Q: What are the target and the starting binder?

A: The target is the bacterial hydrogenase maturation factor HypA: MHELSIVCSIVELAAEAAEGRSVRRVTIEIGALSGVEPQALAFCFPEVARGTSLENATLDIREVDAKARCDVCGTEFPTPDILSACPCGSRQFQRLRGEELNIKSIEVEEAA

The binder is a nanobody, numbered sequentially along its chain: QVQLVETGGGLVQAGGSLRLSCATSGFTYRYAIRGWYRQAPGKERELVASIDSDGSTNYADSVKGRFTISRDNAKNTISLEMNSLKPDDTAVYYCNISYEYFPGVQNWGQGTQVTVSS

Predicted structure:
Amino acid sequence: MHELSIVCSIVELAAEAAEGRSVRRVTIEIGALSGVEPQALAFCFPEVARGTSLENATLDIREVDAKARCDVCGTEFPTPDILSACPCGSRQFQRLRGEELNIKSIEVEEAA
Amino acid sequence: QVQLVETGGGLVQAGGSLRLSCATSGFTYRYAIRGWYRQAPGKERELVASIDSDGSTNYADSVKGRFTISRDNAKNTISLEMNSLKPDDTAVYYCNISYEYFPGVQNWGQGTQVTVSS
């Protein structure tokens, strides 16, 4: 449900940035803990892009693994879900990455 | 480039009214959240009112019942009707376009001064 709204926003933002040029590729980053399903975005994208400057664009989705640094021992460790803890047993840590939802880049066709 | 142009600011007596208008350049932002923010000297910029793509509105507690945000998609404008103005409403008012899931993507106007004298 929110994935459709996200795709609509991506298409609108990319079309604005392209300033009338056709878009070749849009690259987005999605963190493992973002709550956003990459396959749902990819499913929605072609229809939302239809009739826009993104009609022939590729949606490139880069998934970002979740990682944290322990406040107790300083170990950086993967956090594949919100219940993860440091190998030392601590649940006191700083989030390093995993919550991203970003437009990383927009590639446009050069105007003739 | 996206341009947002605010008009309607000025000097008004306490208890008076103003209507701010924000014109957007040529591009229709169907899925964006539209908003008005204000910044008084020495304070952080704060949300005053917003209206999302489905027409749902949100207001700061300090302006509820006195201010009304609206939009006109045919004219590409965002308006803020301000009634029962107080000296505390004195600030520069900024028009904004943003997106819920992309909070780092923001478009701002240059601002219009509203001054409410006692």

Q: Where do they meet?

A: Mainly along HypA's N-terminal helix, from His2 to Glu16, and at its strand residues Leu101, Asn102 and Ile103. The nanobody contributes mostly CDR1 and CDR3. All structures here are models, so every effect on binding is a prediction rather than a measurement. Each design is compared with the reference, the best one so far.

Q: What does F102V in CDR3 do?

A: Predicted affinity decreases sharply. The binder's Phe102 lies between helix and strand, against HypA's Ile6, Ser9, Ile10, Leu13, Leu101, Asn102 and Ile103. Valine is probably too short to fill this largely hydrophobic pocket, and the model cannot place the variant reliably.

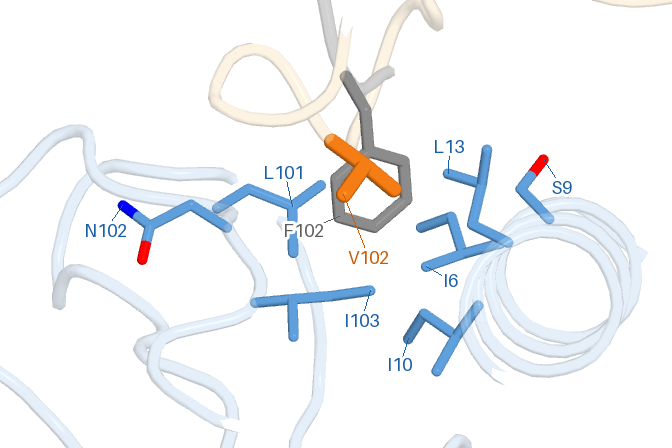
F102V beside HypA's Ile6, Ile10, Leu13 and Ile103, with the old side chain gray, the new one orange and target residues blue. In every panel, a dashed line is a polar contact in that particular model; the text counts only contacts that most of the models share.

Q: And F27M in CDR1?

A: Predicted affinity is essentially unchanged. Phe27 rests on HypA's Ala15 and Glu16, while methionine keeps only Glu16. A long, flexible nonpolar chain seems an adequate substitute here, but the reference keeps phenylalanine.

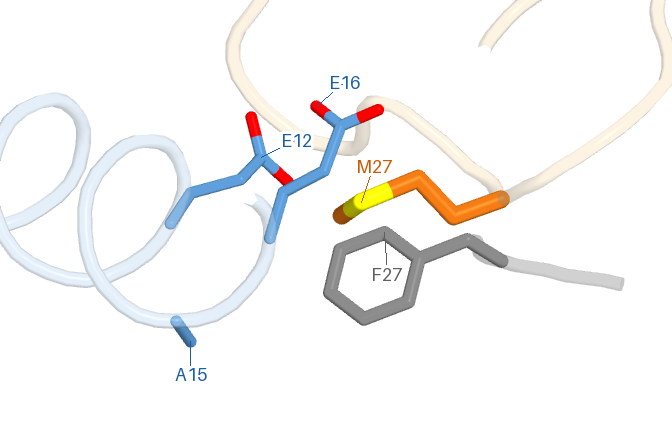
F27M with HypA's Glu12, Ala15 and Glu16.

Q: How does Y31T in CDR1 fare?

A: It decreases predicted affinity. Tyr31 lies against HypA's Cys8 and Glu12 and hydrogen-bonds to Glu12 through its backbone. Threonine yields no dependable pose, perhaps because it covers less of the helix than a ring does.

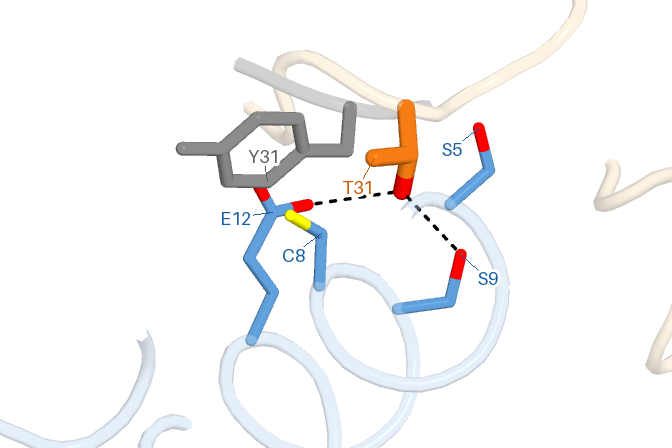
Y31T near HypA's Cys8 and Glu12.

Q: What about F102Q?

A: The decrease in predicted affinity is large, and the binding position becomes uncertain. Glutamine reaches farther than valine, but its polar amide probably suits the target's isoleucines and leucines poorly.

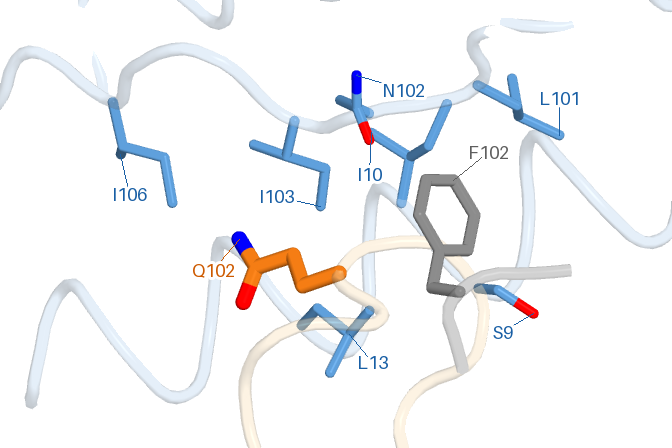
F102Q laid onto the earlier pose, with HypA's Ile10, Leu13, Leu101 and Ile103.

Q: What follows from Y99K in CDR3?

A: Predicted affinity decreases steeply. Tyr99 contacts HypA's Ser9, Glu12 and Leu13 and hydrogen-bonds to Glu12. Lysine could in principle pair with that glutamate, yet no reliable pose emerges, suggesting that charge cannot replace the ring and its hydroxyl.

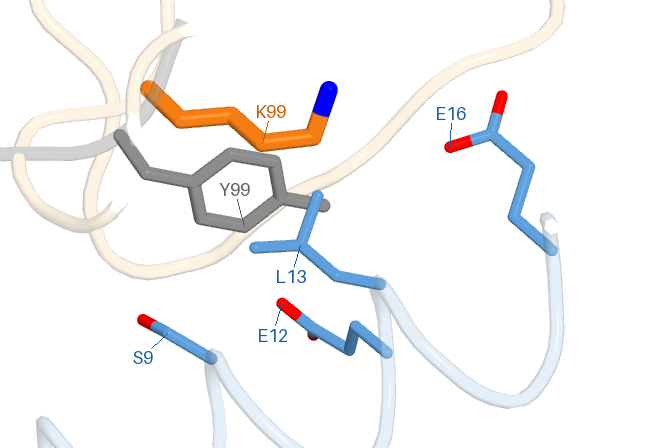
Y99K with HypA's Ser9, Glu12 and Leu13.

Q: And Y101T, in the same loop?

A: It brings a large decrease in predicted affinity. The binder's Tyr101 spans HypA's His2, Ile6 and Leu101. Threonine is likely too small to bridge helix and strand, and the variant's placement is uncertain.

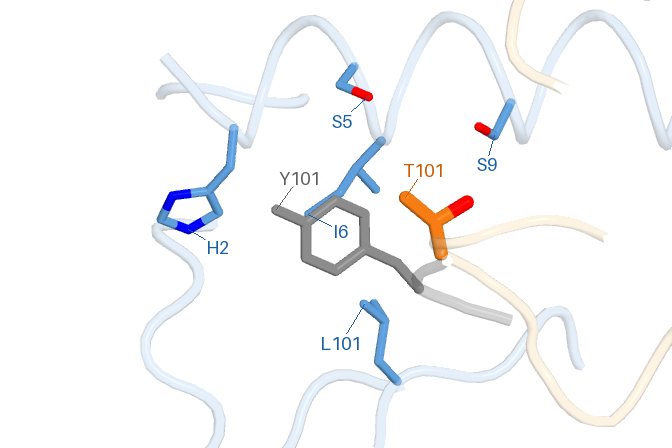
Y101T laid onto the earlier pose, with HypA's His2, Ile6 and Leu101.

Q: How does Y31L compare?

A: Predicted affinity decreases, with no trustworthy pose. Leucine is bulkier and more hydrophobic than threonine, so nonpolar character alone apparently does not reproduce tyrosine's fit against the target's Cys8 and Glu12.

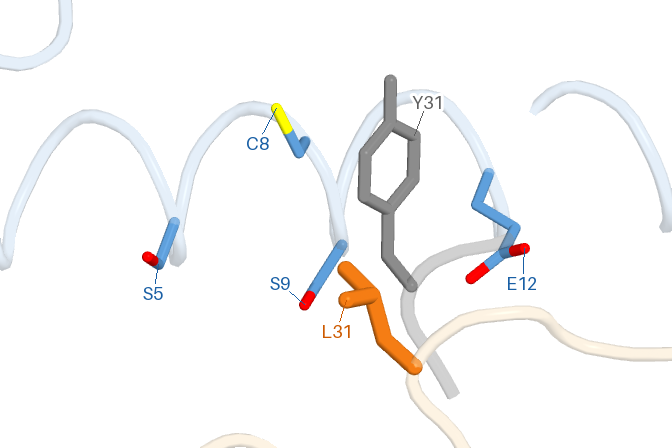
Y31L beside HypA's Cys8 and Glu12.

Q: What happens with Y31K?

A: Predicted affinity decreases greatly, and again the binder has no settled position. The target's Glu12 is close by, but a flexible, charged chain seems a poor replacement for a flat ring.

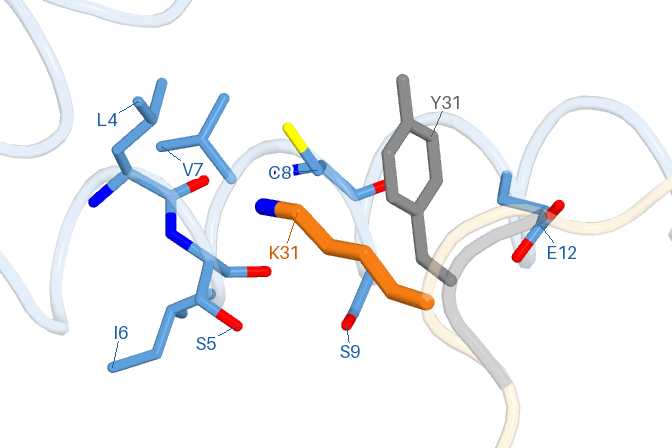
Y31K laid onto the earlier pose, with HypA's Ser5, Cys8, Ser9 and Glu12.

Q: And F102S?

A: A large decrease in predicted affinity follows, without a reliable pose. Serine is small and polar, and would presumably leave the pocket between the target's helix and strand mostly empty.

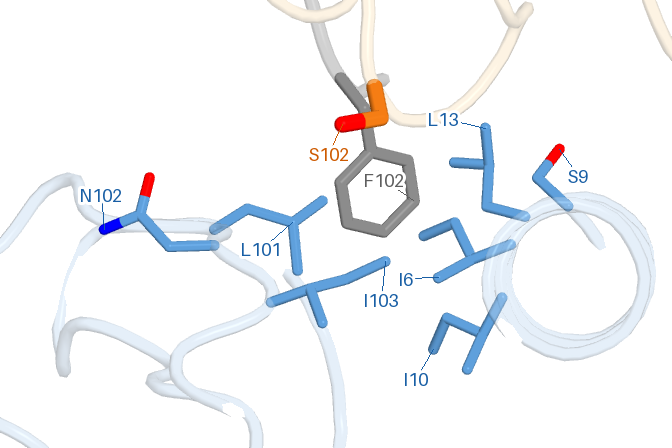
F102S laid onto the earlier pose, with HypA's Ile6, Ile10, Leu13 and Ile103.

Q: What does A32S in CDR1 do?

A: It decreases predicted affinity. Ala32 only grazes HypA's Glu12, and the serine variant cannot be placed with confidence. So light a contact does not explain the loss.

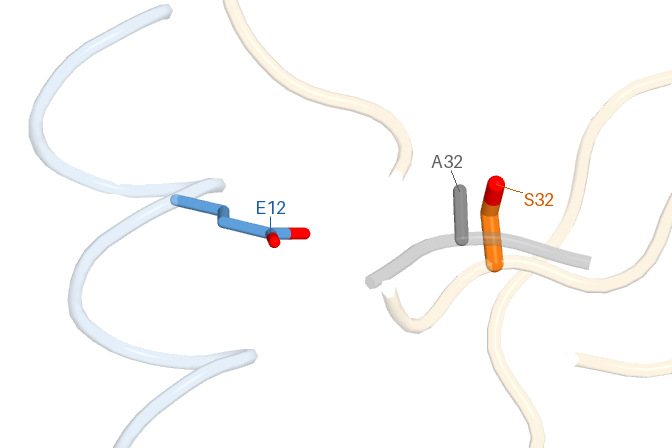
A32S with HypA's Glu12.

Q: What about G104E in CDR3?

A: Predicted affinity increases, and this design becomes the reference. Neither glycine nor glutamate touches the target consistently, so contacts do not account for the gain. Replacing a flexible glycine might steady the loop, but that is conjecture.

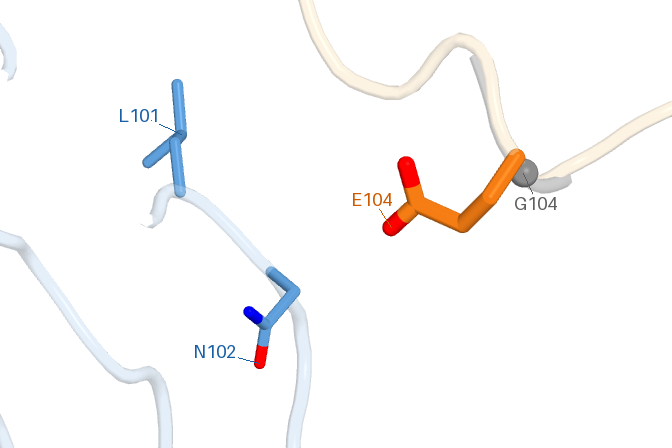
G104E with HypA's Leu101 and Asn102.

Q: How does Y29F in CDR1 fare?

A: It increases predicted affinity and joins G104E in the reference. Tyr29 lies against HypA's Glu12 and Glu16, with a hydrogen bond to Glu16. Phenylalanine loses the bond but still meets both residues. The ring against their carbon chains seems to be what counts, and an exposed hydrogen bond may gain little in competition with water.

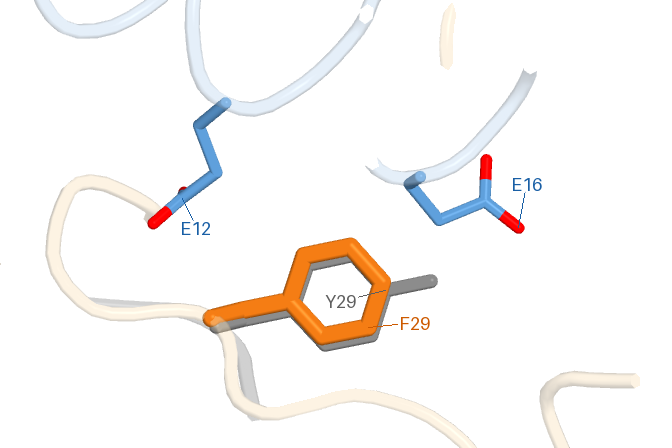
Y29F with HypA's Glu12 and Glu16.

Q: And F29E?

A: Predicted affinity decreases sharply, and no dependable pose remains. The change removes the ring and puts a negative charge by the target's Glu12 and Glu16, which probably repel it.

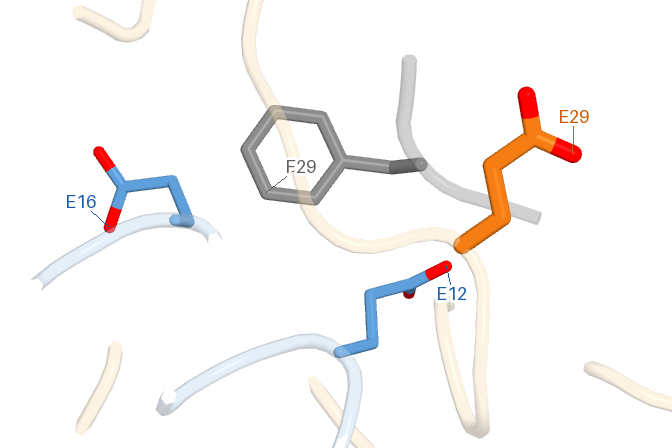
F29E laid onto the earlier pose, with HypA's Glu12 and Glu16.

Q: What follows from Y31V?

A: The result is a large decrease in predicted affinity. Valine touches HypA's Cys8 and Ser9 but loses both the packing and the backbone hydrogen bond with Glu12. The binder's Phe27, which reaches Glu12 in the current reference, loses that contact too. Tyrosine may therefore help position the whole loop.

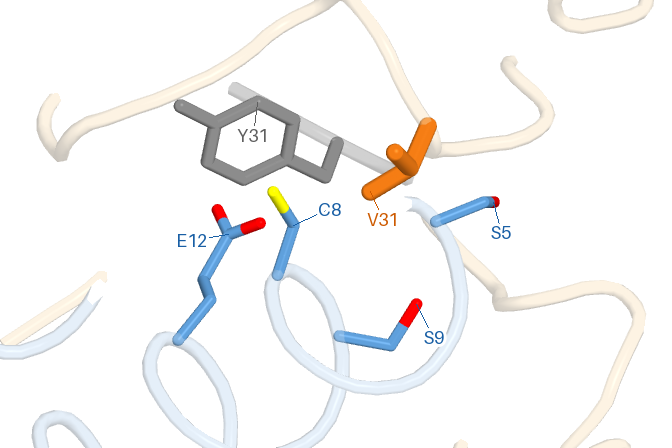
Y31V with HypA's Cys8, Ser9 and Glu12.

Q: What does F27L do?

A: Predicted affinity decreases greatly. Phe27 now covers HypA's Glu12, Ala15 and Glu16, whereas leucine meets only Glu16. Methionine kept just that contact at no evident cost, but in the starting design, where Phe27 had no Glu12 contact to lose. Either that difference or leucine's branched shape could be responsible.

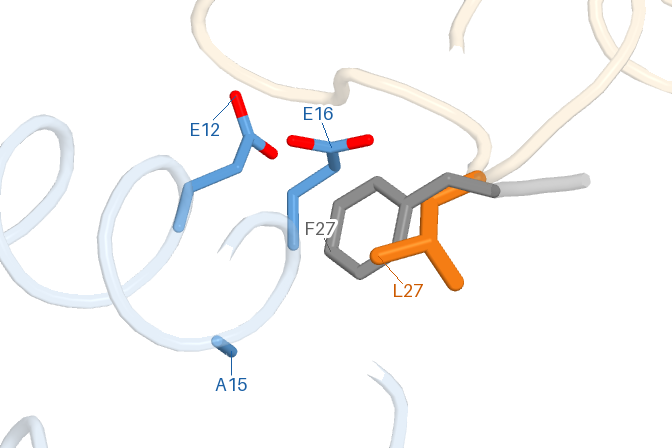
F27L beside HypA's Glu12, Ala15 and Glu16.

Q: And F27R?

A: It decreases predicted affinity by a wide margin. Arginine contacts HypA's Ala15 and Glu16 and adds a hydrogen bond to the Ala15 backbone, but misses Glu12. The new bond and positive charge apparently do not make up for the ring's packing.

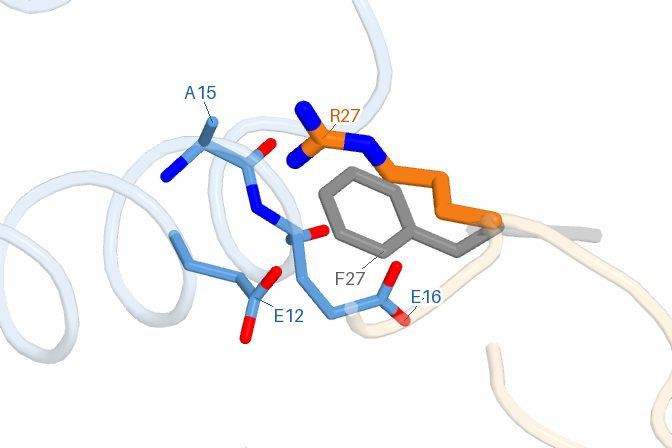
F27R with HypA's Glu12, Ala15 and Glu16.

Q: How does V105Y in CDR3 compare?

A: Predicted affinity increases, and the change is carried into the reference. Val105 touches only HypA's Leu13, while tyrosine also reaches Ile103. The larger side chain probably buries more hydrophobic surface beside the pocket holding the binder's Phe102.

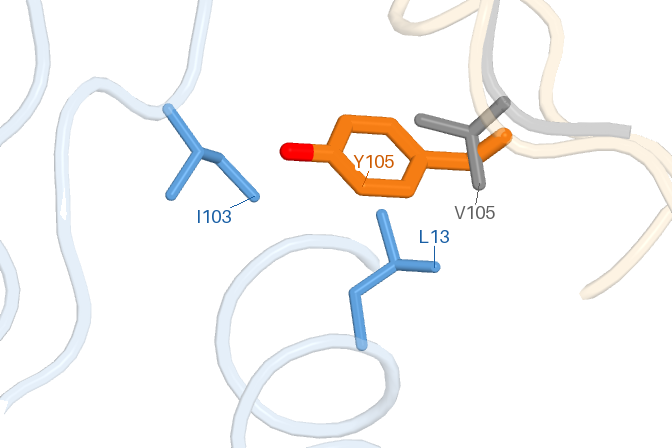
V105Y with HypA's Leu13 and Ile103.

Q: What about F29L?

A: It decreases predicted affinity. Leucine keeps HypA's Glu12 but lets go of Glu16. Elsewhere, the binder's Val2 loses Glu16, Phe27 loses Glu12, and Ala32 loses the backbone hydrogen bond it makes to Glu12 in the reference. The ring seems to support its neighbours' fit as well as its own.

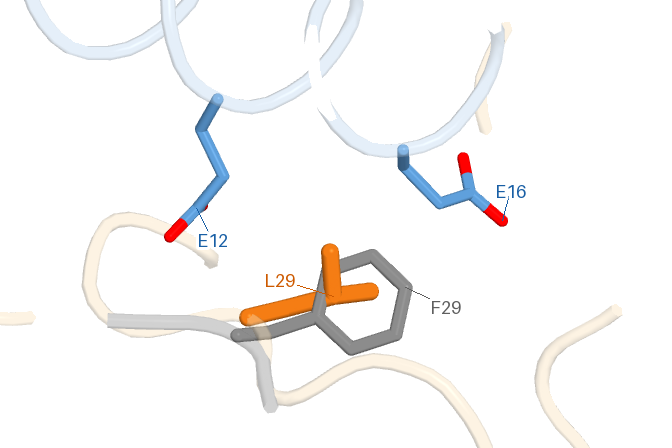
F29L with HypA's Glu12 and Glu16.

Q: Which design is best overall?

A: Y29F+G104E+V105Y, which has a confidently modelled interface and a large increase in predicted affinity over the start. Its sequence is: QVQLVETGGGLVQAGGSLRLSCATSGFTFRYAIRGWYRQAPGKERELVASIDSDGSTNYADSVKGRFTISRDNAKNTISLEMNSLKPDDTAVYYCNISYEYFPEYQNWGQGTQVTVSS

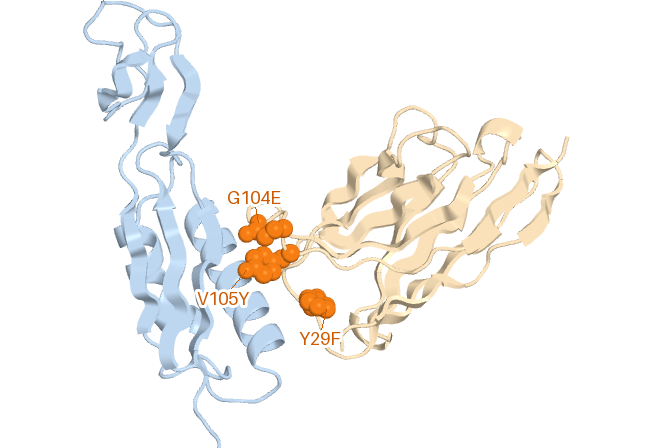
The final complex, with HypA pale blue, the nanobody pale orange and the side chains that differ from the start as orange spheres.

Q: What does this target want from a binder?

A: The predictions favor aromatic side chains along the helix and against the neighbouring strand. In CDR3, that means Phe102 in the hydrophobic pocket, Tyr101 across HypA's His2, Ile6 and Leu101, Tyr99 hydrogen-bonded to its Glu12, and Tyr105 over its Leu13 and Ile103. In CDR1, they favor Phe27, Phe29 and Tyr31 along the target's stretch from Cys8 to Glu16, with the backbone of binder residues 30 to 32 hydrogen-bonding to Glu12. Alanine is preferred to serine at binder position 32, and glutamate to glycine at 104, for reasons the contacts leave open.

They argue against trading these rings for small, branched or polar side chains. The tolerated exception is methionine at binder position 27, seen only in the starting design. Although the helix is acidic, positive charges at binder positions 27, 31 and 99 all fare poorly, as does a negative charge at 29. The modelled site appears to reward close aromatic packing more than charge pairing.